Mutating a minibinder against a DUF5659 domain-containing protein

The target was a DUF5659 domain-containing protein from Actinomycetes.

Target sequence: MRIDEVAEFLLRQGVRPSIFAINTVAVSDAIVLYQEGPNRFAVFYTERGMRVDERIYDSEEEACQGLITQALEAERFARDHEAKTRGRGER

Starting minibinder sequence: MKKMKNLKLIIYYYKKGDKDVKIIQTIEPNAKREEKIKGLKKAMEKVEEKSKKNPDAGFLIIYNYGNNVYVVHIPYSESYELLEKLLKIVEEEQ

The predicted pose of the binder on its target:
């Protein structure tokens, strides 16, 4: 998986756009893939301008897989939370 | 310099928190310069229109610049500013 393919792949998997970003840090509460150099890719969650749970990869393919794994988990968590909220609201 | 000769742009519109996205503008990498200019101007108009109608408007913009790919989701003012910068670059290249 390459950086120029991963965003559209995530959208096809139903991951909402607000969950992820690439090559930007001007976002809040998102999982970011940032290429810092030819062989240095960071994947992290941004919170209050801080990098949380940062992982460094030396290949584009591994960084994209890292982003995919975290973004799918975040979407699943968001859907589970919304399902619990609806269930409680119906009562 | 030929940074914008292969410009690819896709703009998705969404409401904050939604999974559903709509493509509102594309620019193909092999488009002629005039088509890229028209596409960027139309993109700026659409971003403005969607933002005026929907305060929760978000834009996911996928574009290349040189050999790098950028995927950003940004509010109206930053989206318009980005598109304006791209337009100026395309206009200046010829």
């Amino acid at each position: 998986m390459r950086i120029d393919e991963v965003a559209e792949f995530l959208l096809r998997q139903g991951v909402r756009p607000s969950i992820f970003a690439i090559n930007t840090v001007a976002v809040s509460d998102a999982i970011v893939l940032y290429q810092e150099g030819p062989n240095r890719f960071a994947v992290f969650y941004t919170e209050r301008g801080m990098r949380v749970d940062e992982r460094i990869y030396d290949s584009e393919e591994e960084a994209c897989q890292g982003l995919i794994t975290q973004a799918l988990e975040a979407e699943r968590f968001a859907r589970d939370h919304e399902a619990k909220t609806r269930g409680r609201g119906e009562r | 310099m030929k940074k914008m000769k292969n410009l690819k742009l896709i703009i998705y519109y969404y409401k904050k928190g939604d999974k559903d996205v709509k493509i509102i503008q594309t620019i193909e990498p092999n488009a002629k310069r005039e088509e890229k200019i028209k596409g960027l101007k139309k993109a700026m108009e659409k971003v403005e229109e969607k933002s005026k109608k929907n305060p929760d408007a978000g834009f996911l913009i996928i574009y290349n610049y040189g050999n790098n790919v950028y995927v950003v989701h940004i509010p109206y003012s930053e989206s318009y500013e980005l598109l304006e910068k791209l337009l100026k670059i395309v206009e200046e290249e010829q």

All structures and binding effects here were computational predictions, not experimental measurements.

E28P, in a binder loop, was predicted to make binding no different. Neither this candidate nor the starting design settled into a reliable position on the target, so there were no contacts to compare. The starting design remained the baseline.

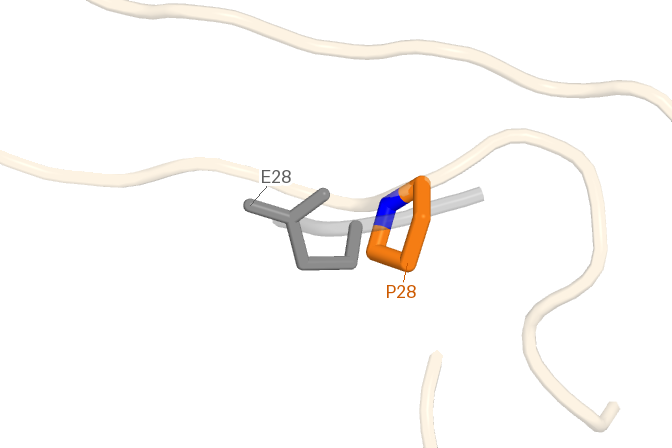
E28P has no target residue near enough to draw; close-ups show old side chains in gray, new ones in orange and target residues in blue. The close-ups each come from a single predicted structure, whose polar contacts are dashed; the text follows the consensus of the predictions, so the two can differ.

V72Y with H73Y, in the binder's fourth strand, was a probable wash. With these neighboring tyrosines the model still could not place the binder convincingly, and the pair was set aside.

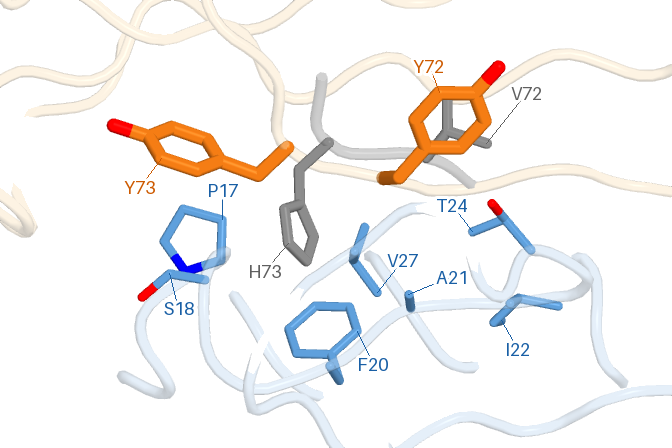
V72Y and H73Y are shown with target P17, S18, F20, A21, I22, T24 and V27.

Following H73Y alone, the target was predicted to be bound far better than by the baseline. A well-defined complex appeared, with Y73 against target P17 and S18. Tyrosine's broad ring plausibly suited the proline surface better than the smaller, more polar histidine. The comparison also implied that V72Y had cancelled this benefit in the previous candidate, perhaps through its bulk. H73Y became the baseline.

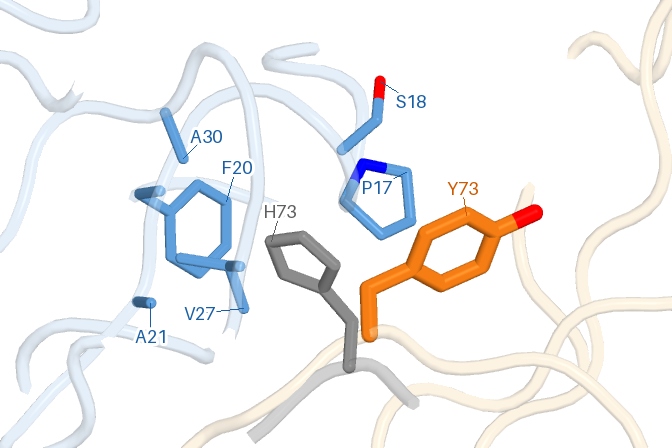
H73Y is shown with target P17, S18, F20, A21, V27 and A30.

For Y12H with V72I, predicted affinity was far lower than the baseline's. In the binder's first strand, Y12 had hydrogen-bonded to target E8 and rested against E8 and L11; the shorter histidine only leaned on E8. I72 kept valine's contact with target T24 and added V27, while binder V21 lost target P17. The missing tyrosine interactions were a plausible cause, but the mutations were not tested separately. Both were dropped.

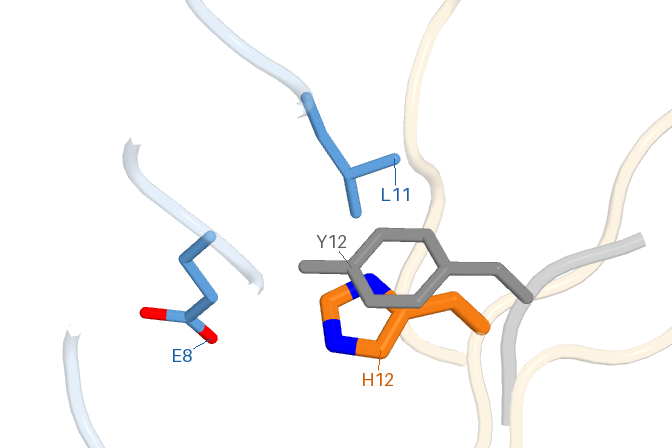
Y12H is shown with target E8 and L11.

With I10E and V71K in place, the binder appeared to fall far short of the baseline in the prediction, and no dependable binding mode remained. Binder I10 had only grazed target E8, but V71, in the fourth strand, had nestled against target A7, F20 and I22 and formed a backbone hydrogen bond with I22. A lysine in that nonpolar patch or a glutamate near the acidic E8 could each have been costly. Neither was kept.

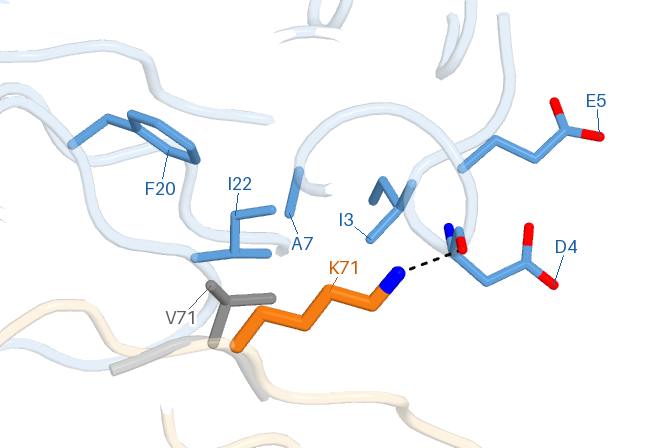
V71K is shown with target I3, D4, E5, A7, F20 and I22.

V71Y was predicted to make binding much weaker. The complex again became ill-defined, this time without any added charge. Tyrosine probably needed more room than target A7, F20 and I22 allowed, so valine stayed.

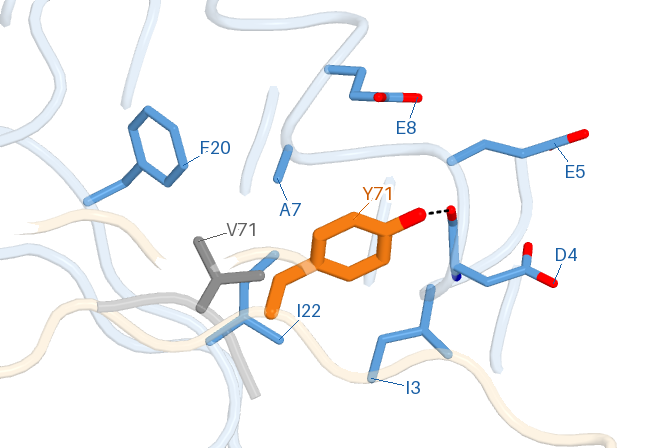
V71Y is shown with target I3, D4, E5, A7, E8, F20 and I22.

V71F was a probable impairment, and a large one. Valine's snug contacts gave way to another uncertain placement. Because phenylalanine lacks tyrosine's hydroxyl, the ring itself looked like the obstacle, and the baseline stood.

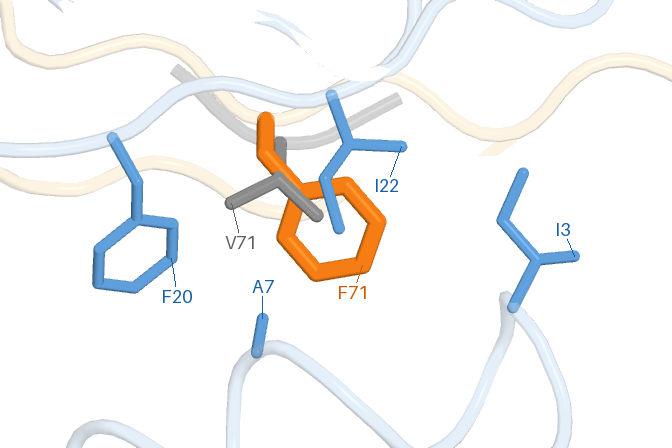
V71F is shown with target I3, A7, F20 and I22.

Following N68R and I74L, both in the fourth strand, the target was expected to be bound better than by the baseline. N68 had merely brushed target N23 and Q35, whereas the longer arginine hydrogen-bonded to N23 and to the backbone of Q35. Position 74 had no lasting target contact with either side chain. The contacts pointed to arginine, although its effect was not isolated. Both mutations joined H73Y in the baseline.

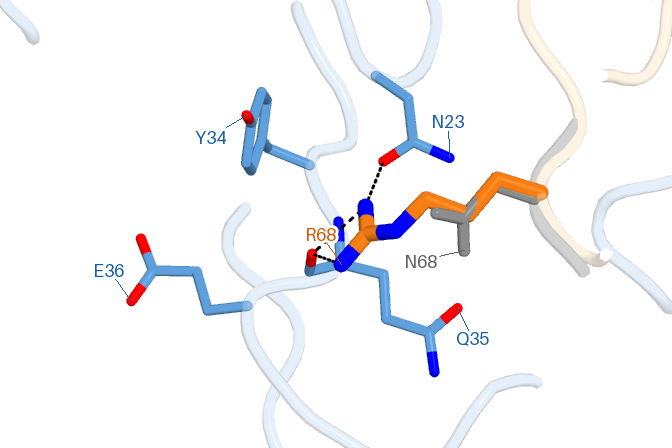
N68R is shown with target N23, Y34, Q35 and E36.

For I10V with I62L, computed affinity was lower. The shorter V10 gave up a faint contact with target E8. In the third strand, I62 had skimmed target A7 and E8, and L62 lay against D4 instead. Binder V21 also lost target P17, and binder V71 lost target F20. These conservative swaps may have shifted the surrounding hydrophobic packing, and both were discarded.

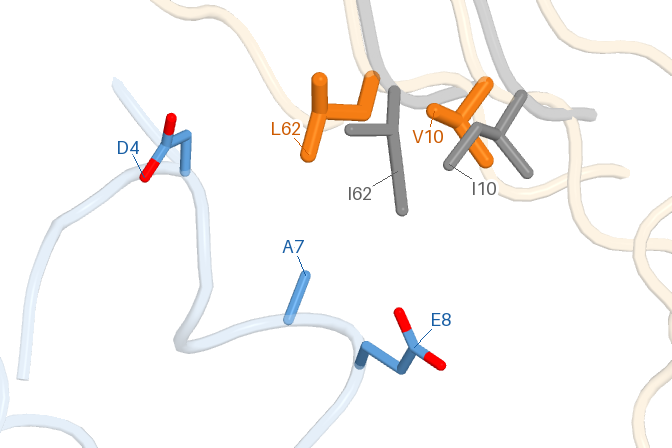
I10V and I62L are shown with target D4, A7 and E8.

With Y70N in place, the modelled binder appeared to underperform the baseline. The fourth-strand tyrosine had lain against target N23, while asparagine made only glancing contact with I22 and N23. The small polar side chain probably covered too little surface, and Y70 was retained.

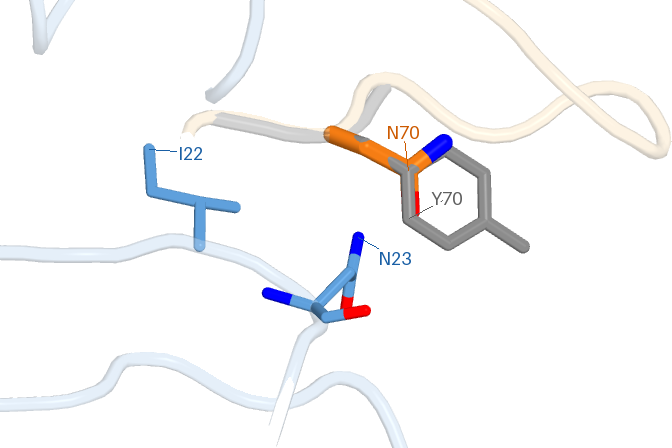
Y70N is shown with target I22 and N23.

V71I was predicted to make binding much weaker. Isoleucine kept target A7 and I22, including the backbone hydrogen bond, but no longer met F20. Farther away, binder Y12 lost its hydrogen bond and packing with target E8, and binder V69 lost target D4. Even one extra carbon seemed enough to push the surfaces out of alignment, so the baseline was unchanged.

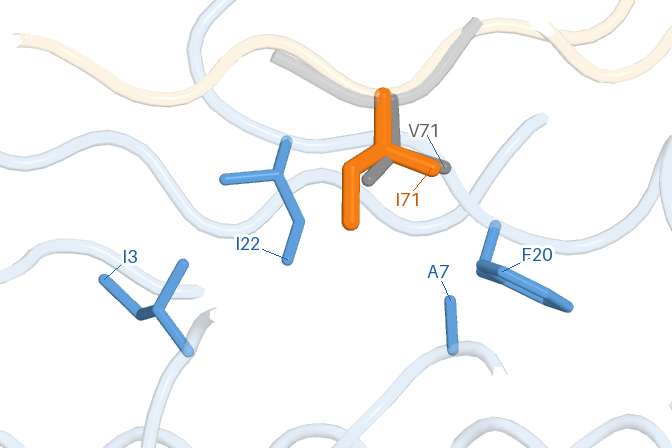
V71I is shown with target I3, A7, F20 and I22.

Y70S was a probable impairment. Serine traded tyrosine's packing against target N23 for a hydrogen bond to that residue's backbone, and binder R68 gained packing with N23. These additions apparently did not make up for the large side chain, and serine was not adopted.

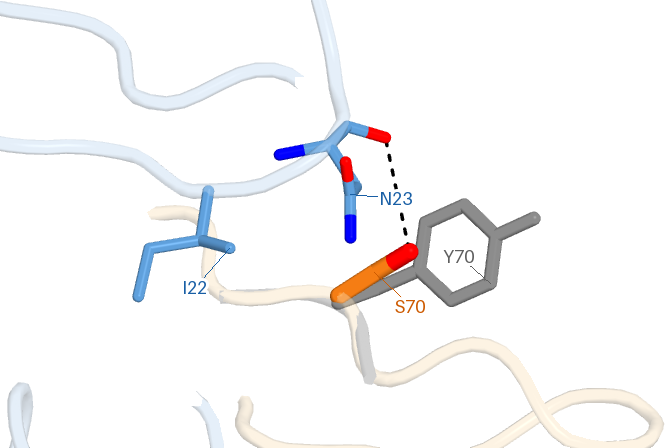
Y70S is shown with target I22 and N23.

Following V71H, the target was predicted to be bound far worse than by the baseline. As with the other rings at this position, no trustworthy complex emerged. Histidine was both bulkier and more polar than valine, a likely mismatch for target A7, F20 and I22, and it was rejected.

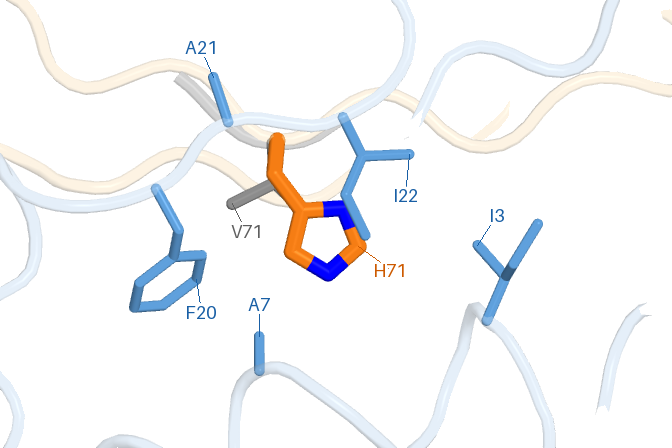
V71H is shown with target I3, A7, F20, A21 and I22.

For Y70M, predicted affinity was similar to the baseline's. Methionine took over tyrosine's packing against target N23, which binder R68 now packed against too. Set beside asparagine and serine, this suggested that the position needed a sizeable, largely nonpolar side chain, though not necessarily a ring. Without a gain, the baseline kept Y70.

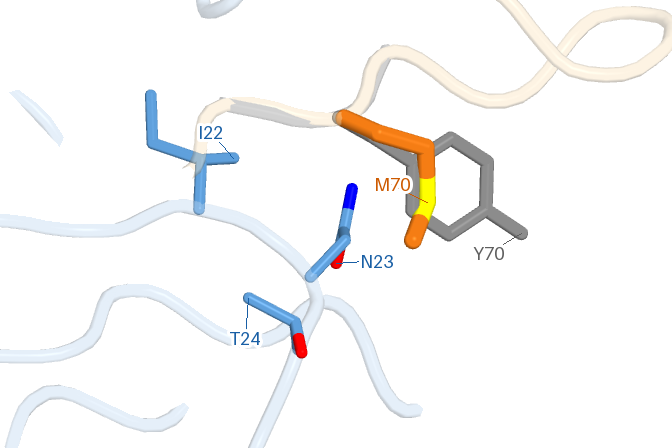
Y70M is shown with target I22, N23 and T24.

With V71A in place, the binder appeared to outbind the baseline in the model. Alanine preserved the packing and backbone hydrogen bond with target I22 but gave up A7 and F20, and binder V69 lost target I3. Lost contacts alone could not explain a gain. Since every larger replacement had fared badly, a likely reading was that the site was crowded and a methyl group let the backbones pair more comfortably. V71A was carried into the baseline.

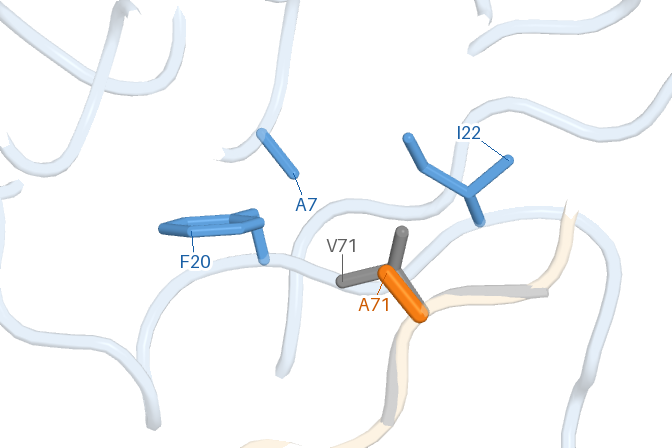
V71A is shown with target A7, F20 and I22.

R68K with Y73S was predicted to make binding weaker. Lysine kept the hydrogen bond to the backbone of target Q35 but lost the one to N23. Serine replaced ring packing on target P17 and S18 with a hydrogen bond to the P17 backbone. Binder Y14 lost target R16, while binder K19 gained target G14 and R16 but came close to the like-charged target R79. Either mutation could have been responsible, and both were dropped.

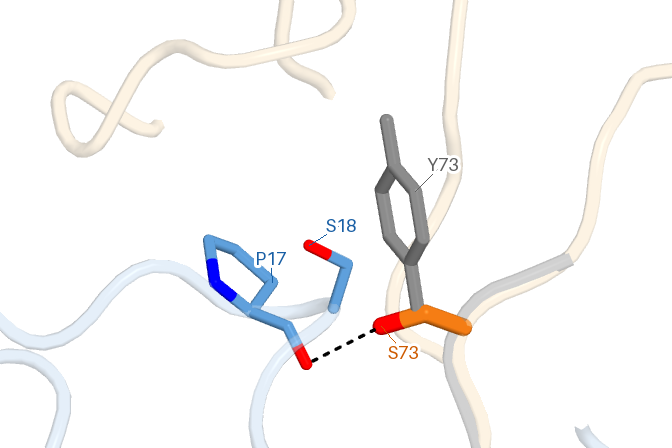
Y73S is shown with target P17 and S18.

V72A with Y73R was a probable impairment of large size. Alanine only grazed target T24 and V27, where valine had sat firmly on T24. Arginine still lay against target P17 and S18, and binder D18 gained contacts from target R16 to S18. However, binder Y12, Y14 and V21 lost their packing with target E8, R16 and L11, respectively. The binder seemed to have shifted, though neither mutation could be singled out, and the baseline stayed.

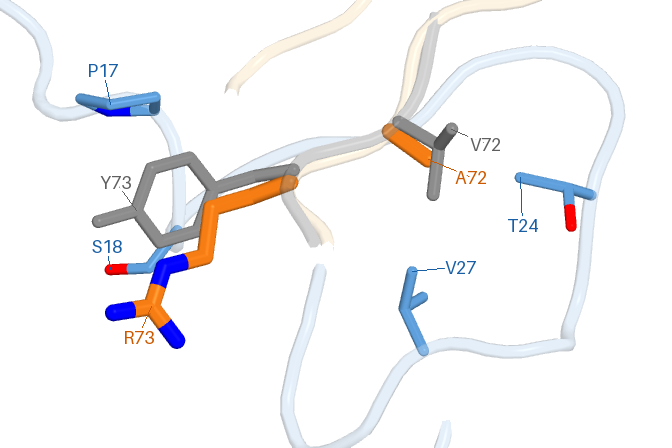
V72A and Y73R are shown with target P17, S18, T24 and V27.

Following L60Q, the target was expected to be bound worse than by the baseline. This third-strand leucine had touched target L11, P17 and F20, and glutamine retained only P17. Binder Y12 also stopped packing on target E8, although binder V69 regained target I3. A polar amide probably suited this hydrophobic cluster poorly, so leucine was kept.

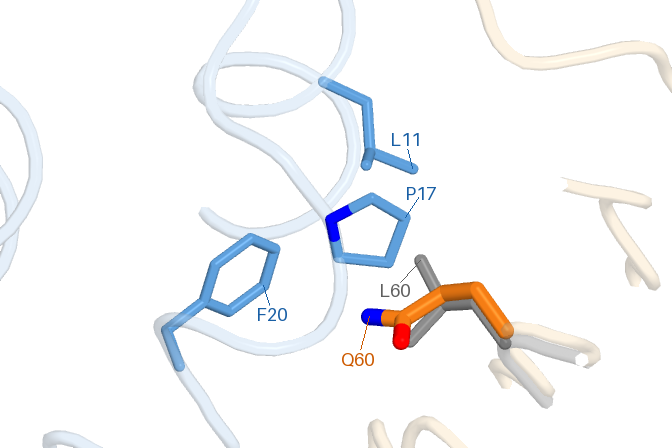
L60Q is shown with target L11, P17 and F20.

For K41R, in the binder's first helix, computed affinity was similar. Neither side chain made persistent contact with the target, and the swap preserved the charge, which fitted the neutral outcome. It was not carried forward.

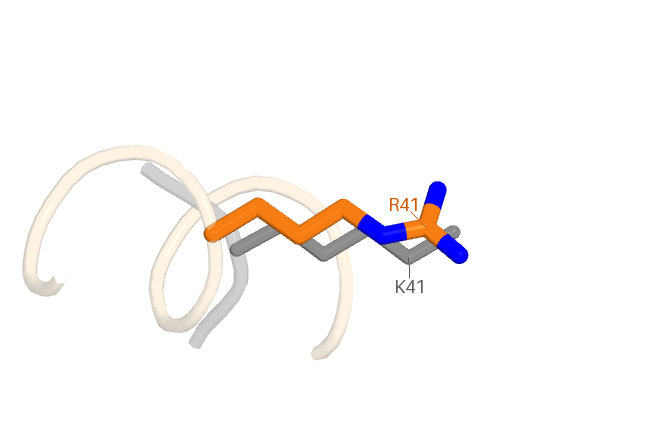
K41R is shown with no target residue close enough to draw.

The best design overall combined N68R, V71A, H73Y and I74L. It had a confidently modelled interface and was predicted to bind far better than the starting design.

Final minibinder sequence: MKKMKNLKLIIYYYKKGDKDVKIIQTIEPNAKREEKIKGLKKAMEKVEEKSKKNPDAGFLIIYNYGNRVYAVYLPYSESYELLEKLLKIVEEEQ

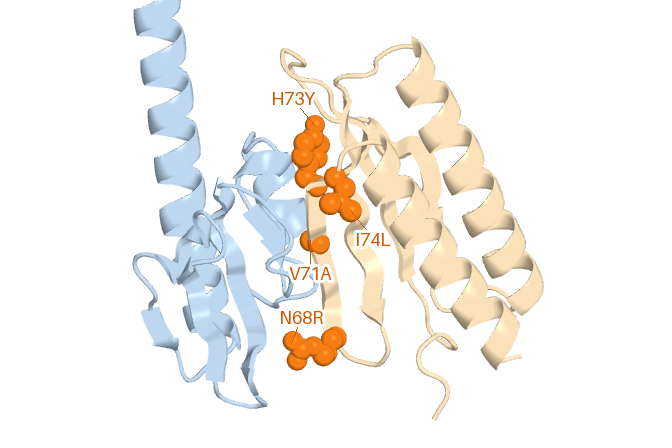
The final complex shows the target in pale blue, the binder in pale orange and the side chains changed from the start as orange spheres.

The predictions favored a binder whose fourth strand lay close along the target, with backbone hydrogen bonds from position 69 to target N23 and from position 71 to target I22. Position 71 did best with a very small side chain, alanine. Around it, the preferred design had tyrosine at 73 against target P17 and S18, valine at 72 against T24, tyrosine or methionine at 70 against N23, and arginine at 68 reaching N23 and the Q35 backbone. The neighboring strands supplied a hydrophobic L60 for target L11, P17 and F20, and Y12 for target E8 and L11, supported by binder Y14, V21 and I62.

The predictions argued against anything larger than valine at 71, tyrosine at 72, small polar residues at 70 and glutamine at 60. At 70, a new hydrogen bond did not compensate for lost packing, and at 71, leaving room was favored over adding hydrophobic bulk.